# Mutating a nanobody against GALT6

The target is hydroxyproline O-galactosyltransferase GALT6 from Arabidopsis thaliana.

Target sequence: NIMELPCGLTLGSHITVVGKPRAAHSEKDPKISMLKEGDEAVKVSQFKLELQGLKAVEGEEPPRILHLNPRLKGDWSGKPVIEQNTCYRMQWGSAQRCEGWRSRDDEETVDGQVKCEKWARDDSITSKEEESSKAASWWLSRLIGRSKKVTVEWPFPFTVDKLFVLTLSAGLEGYHVSVDGKHVTSFPYRTGFTLEDATGLTINGDIDVHSVFAG

Starting nanobody, numbered sequentially like the target: QLQLQESGPGLVKPSETLSLTCTVSGGSISSGGYYWGWIRQPPGKGLEWIGHIDYSGSTYYNPSLENRVTISVDTSKNQFSLKLSSVTAADTAVYYCARGREDSWNEVLFDYRGQGTLVTVSS

Here is the predicted structure of the unmutated complex.
Amino acid sequence: NIMELPCGLTLGSHITVVGKPRAAHSEKDPKISMLKEGDEAVKVSQFKLELQGLKAVEGEEPPRILHLNPRLKGDWSGKPVIEQNTCYRMQWGSAQRCEGWRSRDDEETVDGQVKCEKWARDDSITSKEEESSKAASWWLSRLIGRSKKVTVEWPFPFTVDKLFVLTLSAGLEGYHVSVDGKHVTSFPYRTGFTLEDATGLTINGDIDVHSVFAG
Amino acid sequence: QLQLQESGPGLVKPSETLSLTCTVSGGSISSGGYYWGWIRQPPGKGLEWIGHIDYSGSTYYNPSLENRVTISVDTSKNQFSLKLSSVTAADTAVYYCARGREDSWNEVLFDYRGQGTLVTVSS
């Protein structure tokens, strides 16, 4: 699952991954003492795509310039999330977690893109115009059929057993990740790493990788 | 804010036991989901994982050191410790204590680390 990048990346470079996430499985690991749902195993479906950099010292593992970790199932929050980080000399940086909802950092952008797209109900603004034209039907439906709420949720970008096309691109201010042509996350460059430092790409976890190519 | 601070002698004689303590502040060592560990960096070499202890008390050690390493916890003092027996000059290094988060990747990586303390093994 590794791709070599002998000349690193440059502004405007992109890497395309075509893959298919696998169904959640029971994970049994005697070294992990994590909390379980009252059982000896945890249901997990996750994968990671990692951009490797230059080693700090010969003999150490390459740093992970970008650790992109979609968690379809198994995250401690109980929800699907996408976590992004760097790892340098055995130490994680500050995680960027995309949880499908607003963050207090919503004003920060990377090359004009939000760091995290929403995949919960995102139509609060757009739906206001549609909803005002349908307002009578919505509130009347609530009055008559009071046990049911109608929500519109933006789907999580990855679906088990569904082929996806992920594009990782290098912008001026950071990396941009799109899935099936739709922006999902942007990750600002972190101090100490340049595009030319990228040496390779790895992909691991609950995923069947069909192809990887650079352009 | 979580802080980790190493303490212990900076000089240890060959064949003796290196003993370090990590004091944890701004968080509880008993919190679930975390493990507490030691790493070191010998001069001119890369970082080396020594071992860790999880919240259940299970210990995990680098196979190259496992006969000489003991990691323990003192919850009443919010501290954990390292003992490395039968040291030689090869054990001279900067030693760091660290915290990691349990996850399903089965990787030993840390999110907080102390400043480090130099321990020299010398006559």

Every structure and change in binding described here is predicted, not measured.

## 1. E102F

Q: What happens when E102F replaces an acid with an aromatic ring in the binder's CDR3?

A: Predicted affinity decreases, so the starting design remains the running best. Glu102 grazes the target's helical Lys31, Ile32 and Ser33, whereas Phe102 rests against Lys31. That firmer contact does not explain the loss.

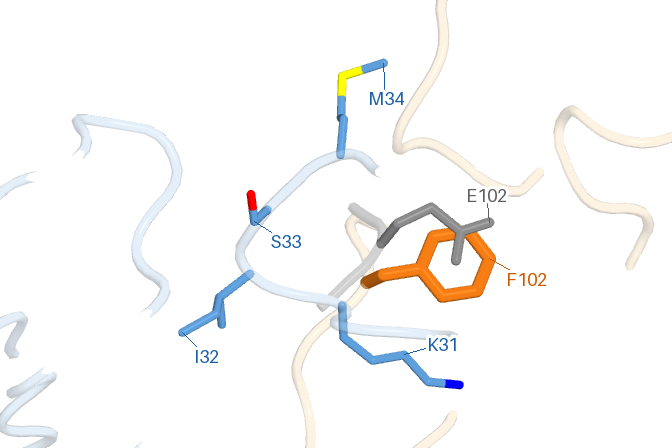
E102F beside target Lys31 to Met34, with the old side chain gray, the new one orange and target residues blue. Throughout, dashed lines are the polar contacts of just the one model drawn; the text follows the consensus of the predictions, so the two can differ.

## 2. G100S, E102Y

Q: How does tyrosine fare there, with E102Y joined by G100S in the same loop?

A: This variant is a poorer predicted binder and is dropped. Tyr102 leans on target Lys31, while neither Gly100 nor Ser100 makes lasting target contact. Losing glycine's flexibility may disturb the loop, but either mutation could be responsible.

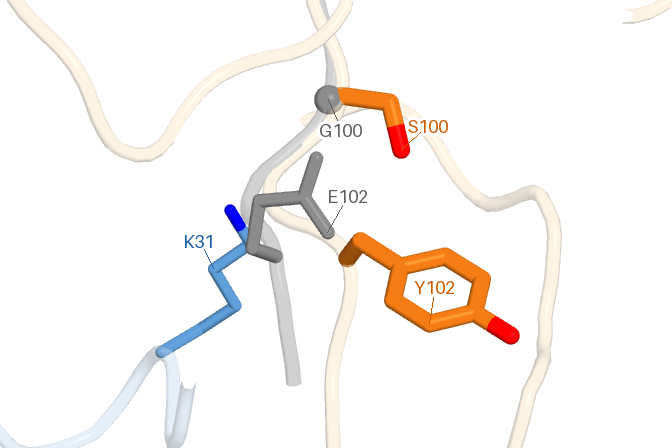
E102Y and G100S with target Lys31, the old binder overlaid on the new pose.

## 3. G100H, E102Y, D103Y

Q: What if CDR3 takes three rings, through G100H, E102Y and D103Y?

A: Predicted affinity is about unchanged, and the running best stands. Tyr102 now lies against target Arg71, Glu83 and Trp92, hydrogen bonding to Glu83. Where Asp103 brushed target Ile32, Tyr103 meets Lys31, as does binder Tyr35. His100 finds no steady partner. The framework, however, loses Ile39's contact with target Met90 and Arg113's hydrogen bond to target Gln91, so gains and losses may cancel.

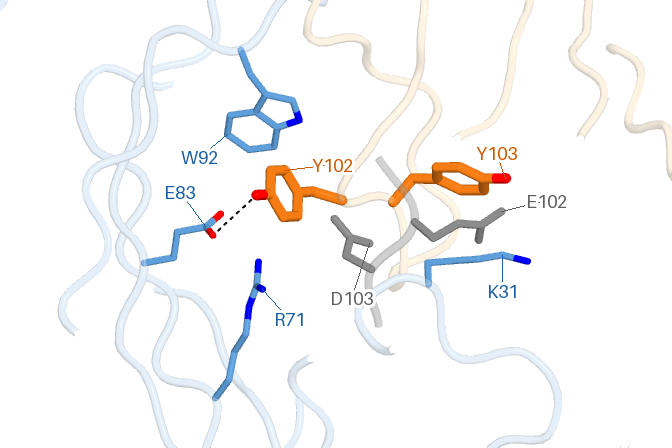
E102Y and D103Y with target Lys31, Arg71, Glu83 and Trp92, the old binder overlaid on the new pose.

## 4. W105Y

Q: What does a smaller aromatic in CDR3, W105Y, do?

A: The modelled interaction gets weaker, so tryptophan stays. Trp105 hydrogen bonds to target Gln46 and spreads across Gln46, Phe47, Lys48, Asn204 and Gly205. Tyr105 bonds to the backbone of Gln46 and Asn204 but no longer covers Gln46 or Phe47, suggesting that this surface needs the broader ring. The binder also shifts. Its Glu102 gains a salt bridge to target Lys31, but its Asp54 and Arg101 approach like charges, target Asp29 and Arg71.

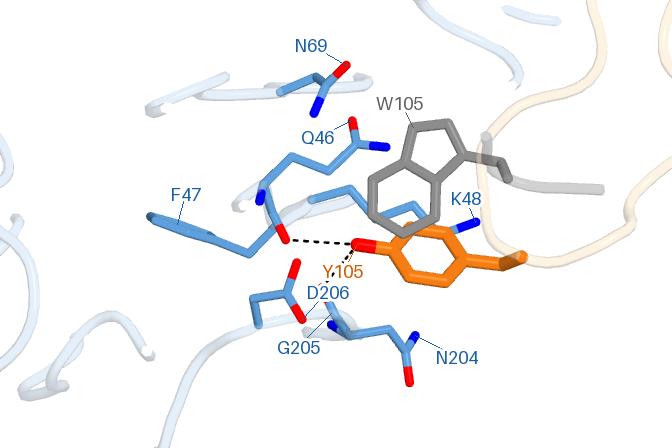
W105Y among target Gln46, Phe47, Lys48, Asn204 and Gly205.

## 5. G100Q, E102Y

Q: What comes of pairing E102Y with G100Q?

A: Predicted affinity decreases sharply, and the variant is discarded. The binder cannot be placed reliably, so there are no contacts to interpret. Since this differs from variant 2 only at position 100, glutamine appears less tolerable there than serine.

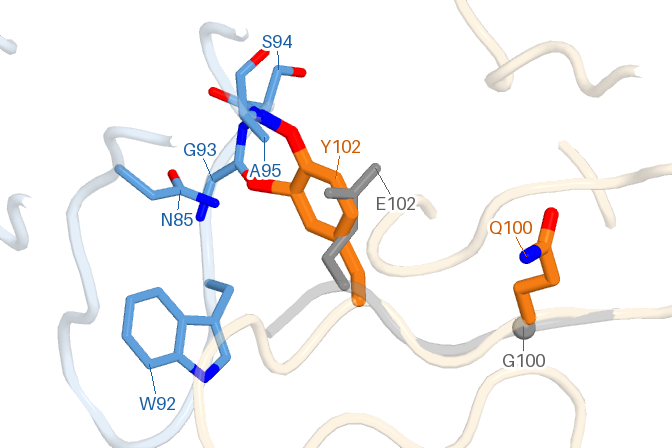
E102Y and G100Q with target Asn85 and Trp92 to Ala95, the old binder overlaid on the new pose.

## 6. N62A, P63D, E102Y

Q: And if E102Y comes with the framework mutations N62A and P63D?

A: The modelled interaction gets stronger, and all three enter the running best. Tyr102 settles against target Lys31 and Met34, whose long side chains offer a ring nonpolar surface. Binder Ser104 gains contact with target Ile32 and a backbone hydrogen bond to Gln46. Positions 62 and 63 have no steady target contact before or after. Tyrosine, with Gly100 intact, is thus a plausible contributor, though it is not tested alone.

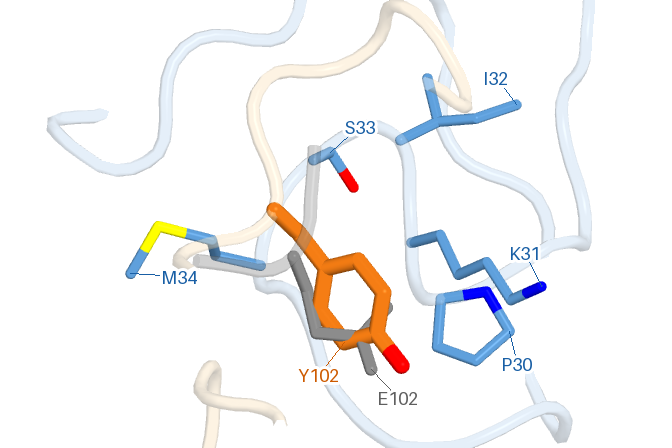
E102Y beside target Pro30 to Met34.

## 7. G32R, G33S

Q: What follows when two CDR1 glycines acquire side chains, through G32R and G33S?

A: The pair is expected to hurt and is not adopted here. Of the glycines, only Gly33 even grazed the target, at Met34. Arg32 now forms a salt bridge with target Glu40, and binder Ser33 hydrogen bonds to target Ser33. Other contacts appear too, but hydrogen bonds to target Arg89, Gln46 and Asn69 vanish, which may outweigh the gains.

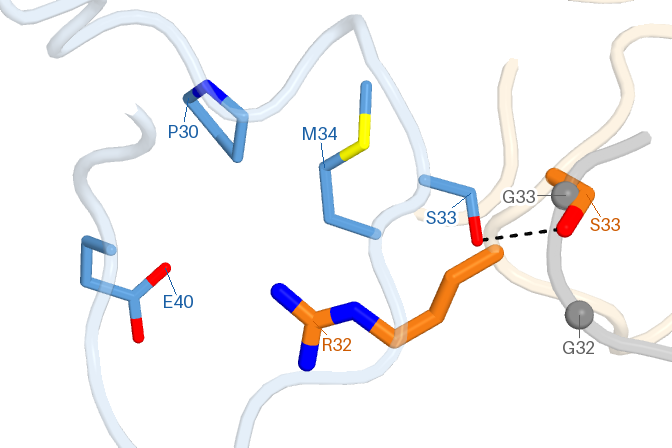
G32R and G33S with target Pro30, Ser33, Met34 and Glu40.

## 8. R101L, D103M, S104M, L109W, D111R

Q: How does CDR3 respond to R101L, D103M, S104M, L109W and D111R together?

A: The result is a far poorer predicted binder, and none is kept. Position 101 stays unengaged, but the others touch more of the target: Met103 meets Lys31 and Trp92, Trp109 adds Glu61 and Arg64, and Arg111 bonds to Gly93 and Ser94. Met104 moves onto the strand surface used by binder Trp105, which loses its packing against target Gln46. Framework contacts with target Arg89 and Met90 also go, and binder Asp54 nears the like-charged target Asp29. Added bulk may be displacing useful contacts, but no single mutation can be blamed.

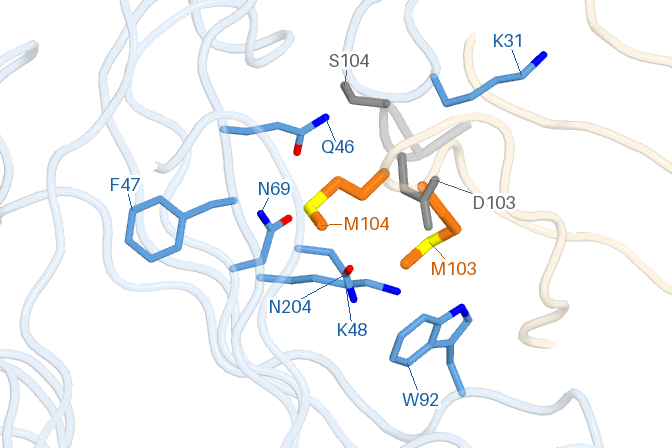
S104M and D103M with target Lys31, Gln46, Phe47, Lys48, Asn69 and Trp92.

## 9. G32R, G33S, A62N, D63P, S104H

Q: What if G32R and G33S return, alongside S104H in CDR3 and the framework reversions A62N and D63P?

A: Predicted affinity increases slightly, making this the running best. His104 touches target Glu27, Ile32 and Val44, where serine met Ile32 and bonded to Gln46. Binder Tyr102 adds target Ile32, while Trp105 loses target Asn69. The CDR1 pair only skims target Met34, and positions 62 and 63 remain unengaged. Given variant 7, the larger residue at 104 may be helping, although the reversions could also matter.

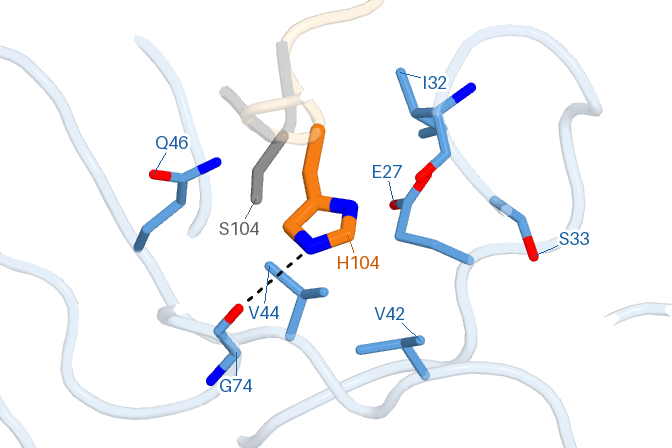
S104H among target Glu27, Ile32, Val44 and Gln46.

## 10. R32Q

Q: What does removing a CDR1 charge with R32Q do?

A: The modelled interaction holds about level, and Arg32 stays. Glutamine gives up arginine's faint contact with target Met34. Along the target's Lys31 to Ser33, binder Tyr35 and His52 gain contacts as Tyr60, Tyr102 and His104 lose some, apparently an even trade.

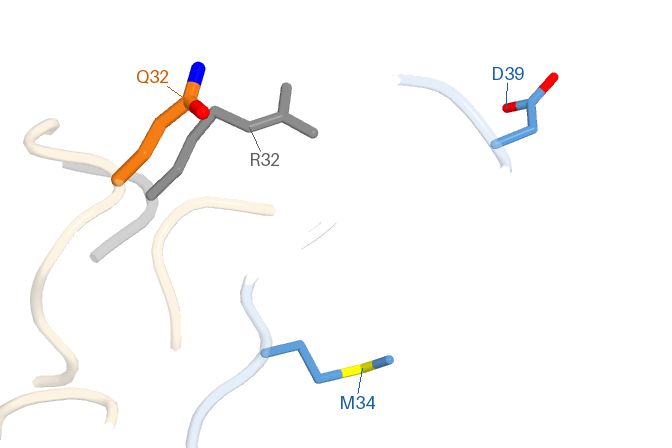
R32Q with target Met34 and Asp39.

## 11. H104L, Y112H

Q: How do the CDR3 mutations H104L and Y112H fare?

A: They give a better predicted binder, and both are carried forward. Leu104 exchanges histidine's contacts with target Glu27 and Ile32 for Leu35, Gln46 and Gly74, keeps Val44, and restores the backbone hydrogen bond to Gln46. Binder Trp105 regains target Asn69 while losing Asn204, and Tyr102 lets go of target Ile32. His112 merely brushes target Gln91, where tyrosine had no steady contact. Leucine's fit against nonpolar side chains seems the likelier cause, though the mutations are not separated.

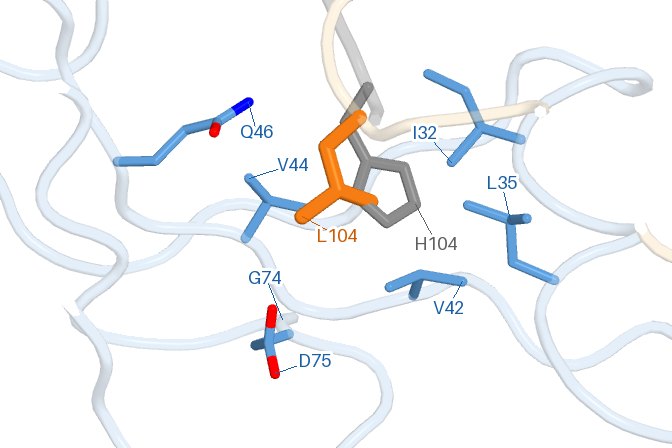
H104L among target Ile32, Leu35, Val44, Gln46 and Gly74.

## 12. L104F, L109V

Q: What if one CDR3 leucine grows and another shrinks, through L104F and L109V?

A: Predicted affinity hardly moves, so both leucines remain. Phe104 lies against target Glu27, Ile32, Val42 and Val44, without the bond to Gln46. Val109 retains target Cys87, Met90 and Trp92 and adds Gln91. Binder Arg32 gains hydrogen bonds to target Ser33, perhaps offsetting lost contacts with target Met34 and Asn69.

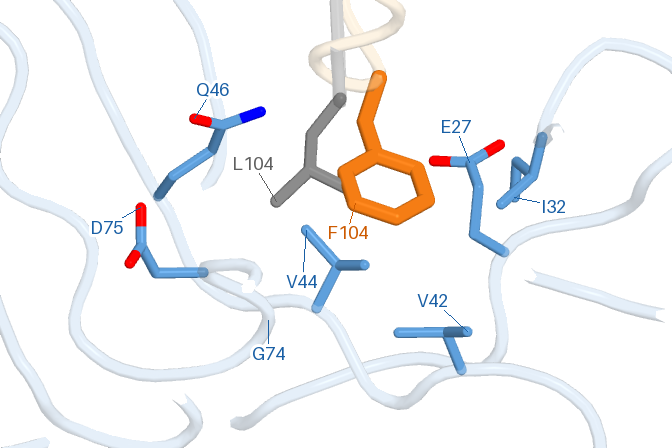
L104F among target Glu27, Ile32, Val42 and Val44.

## 13. R32M, W105D, F110V

Q: What results from R32M in CDR1 with W105D and F110V in CDR3?

A: The modelled interaction gets much weaker, and the running best is retained. The binder docks differently. Asp105 forms salt bridges with target Lys31 and Lys48 in place of tryptophan's broad packing. Val110 meets target Met34, and Phe110's backbone pairing with target Met90 and Trp92 is gone. Met32 loses arginine's glancing contacts. Removing two aromatic anchors probably explains the drop, though their shares are unknown.

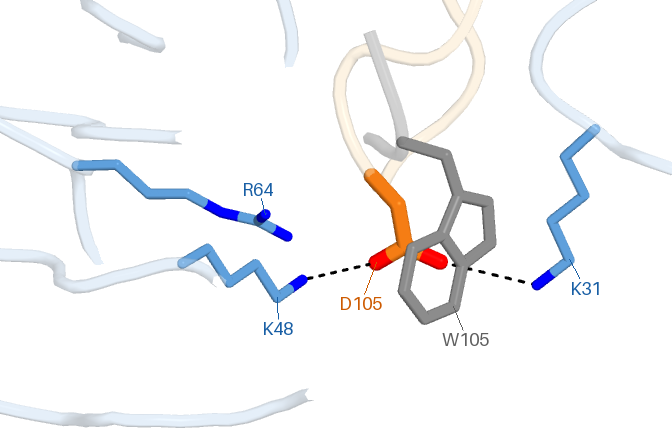
W105D with target Lys31, Lys48 and Arg64, the old binder overlaid on the new pose.

## 14. S33H

Q: What does a ring in CDR1, S33H, do?

A: Predicted binding is much the same, and serine stays. Neither side chain holds onto the target. Neighbouring binder Arg32 gains a salt bridge with target Glu37, without evident benefit.

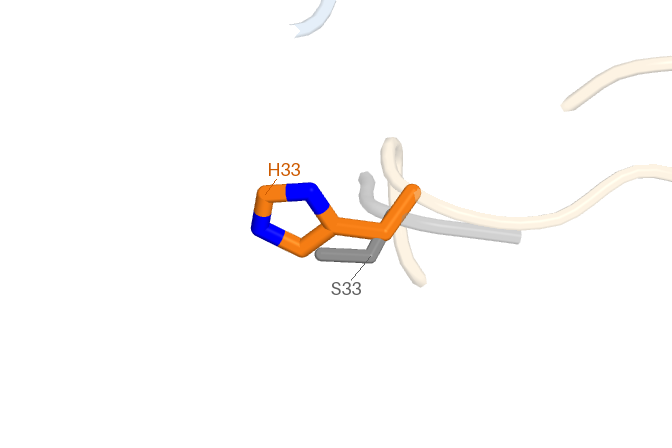
S33H, with no target residue near enough to draw.

## What the predictions favor

Variant 11 is the overall best and a far better predicted binder than the start. It carries G32R, G33S, E102Y, S104L and Y112H, and its interface is modelled with confidence.

Final sequence: QLQLQESGPGLVKPSETLSLTCTVSGGSISSRSYYWGWIRQPPGKGLEWIGHIDYSGSTYYNPSLENRVTISVDTSKNQFSLKLSSVTAADTAVYYCARGRYDLWNEVLFDHRGQGTLVTVSS

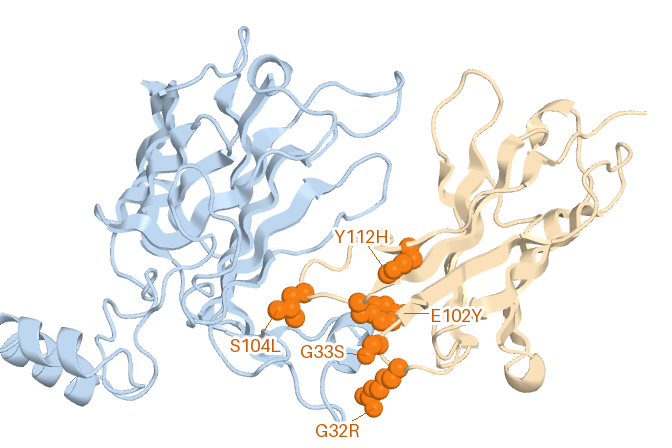
The final complex, with the target pale blue, the binder pale orange and side chains that differ from the start as orange spheres.

The predictions favor an interface carried by CDR3. Binder position 105 prefers tryptophan's broad ring across target Gln46, Phe47 and Lys48. Binder Glu107, never varied, supplies an acid for target Lys48 and Arg64. An aliphatic residue at 109 covers target Cys87, Met90 and Trp92, while binder Phe110 pairs with the backbone of the latter two. Framework Ile39, Leu47, Trp49 and Arg113 support this grip around target Arg89 to Gln91.

Evidence from combined mutations favors tyrosine at binder position 102, against the target's Lys31 to Leu35 helix, and a hydrophobic residue such as leucine at 104, near target Leu35 and Val44. CDR1 positions 32 and 33 appear more permissive.

The predictions argue against shrinking Trp105, placing phenylalanine at 102 or loading CDR3 with bulk, and no variant replacing Gly100 improves. New salt bridges are not expected to help when they cost established packing and hydrogen bonds.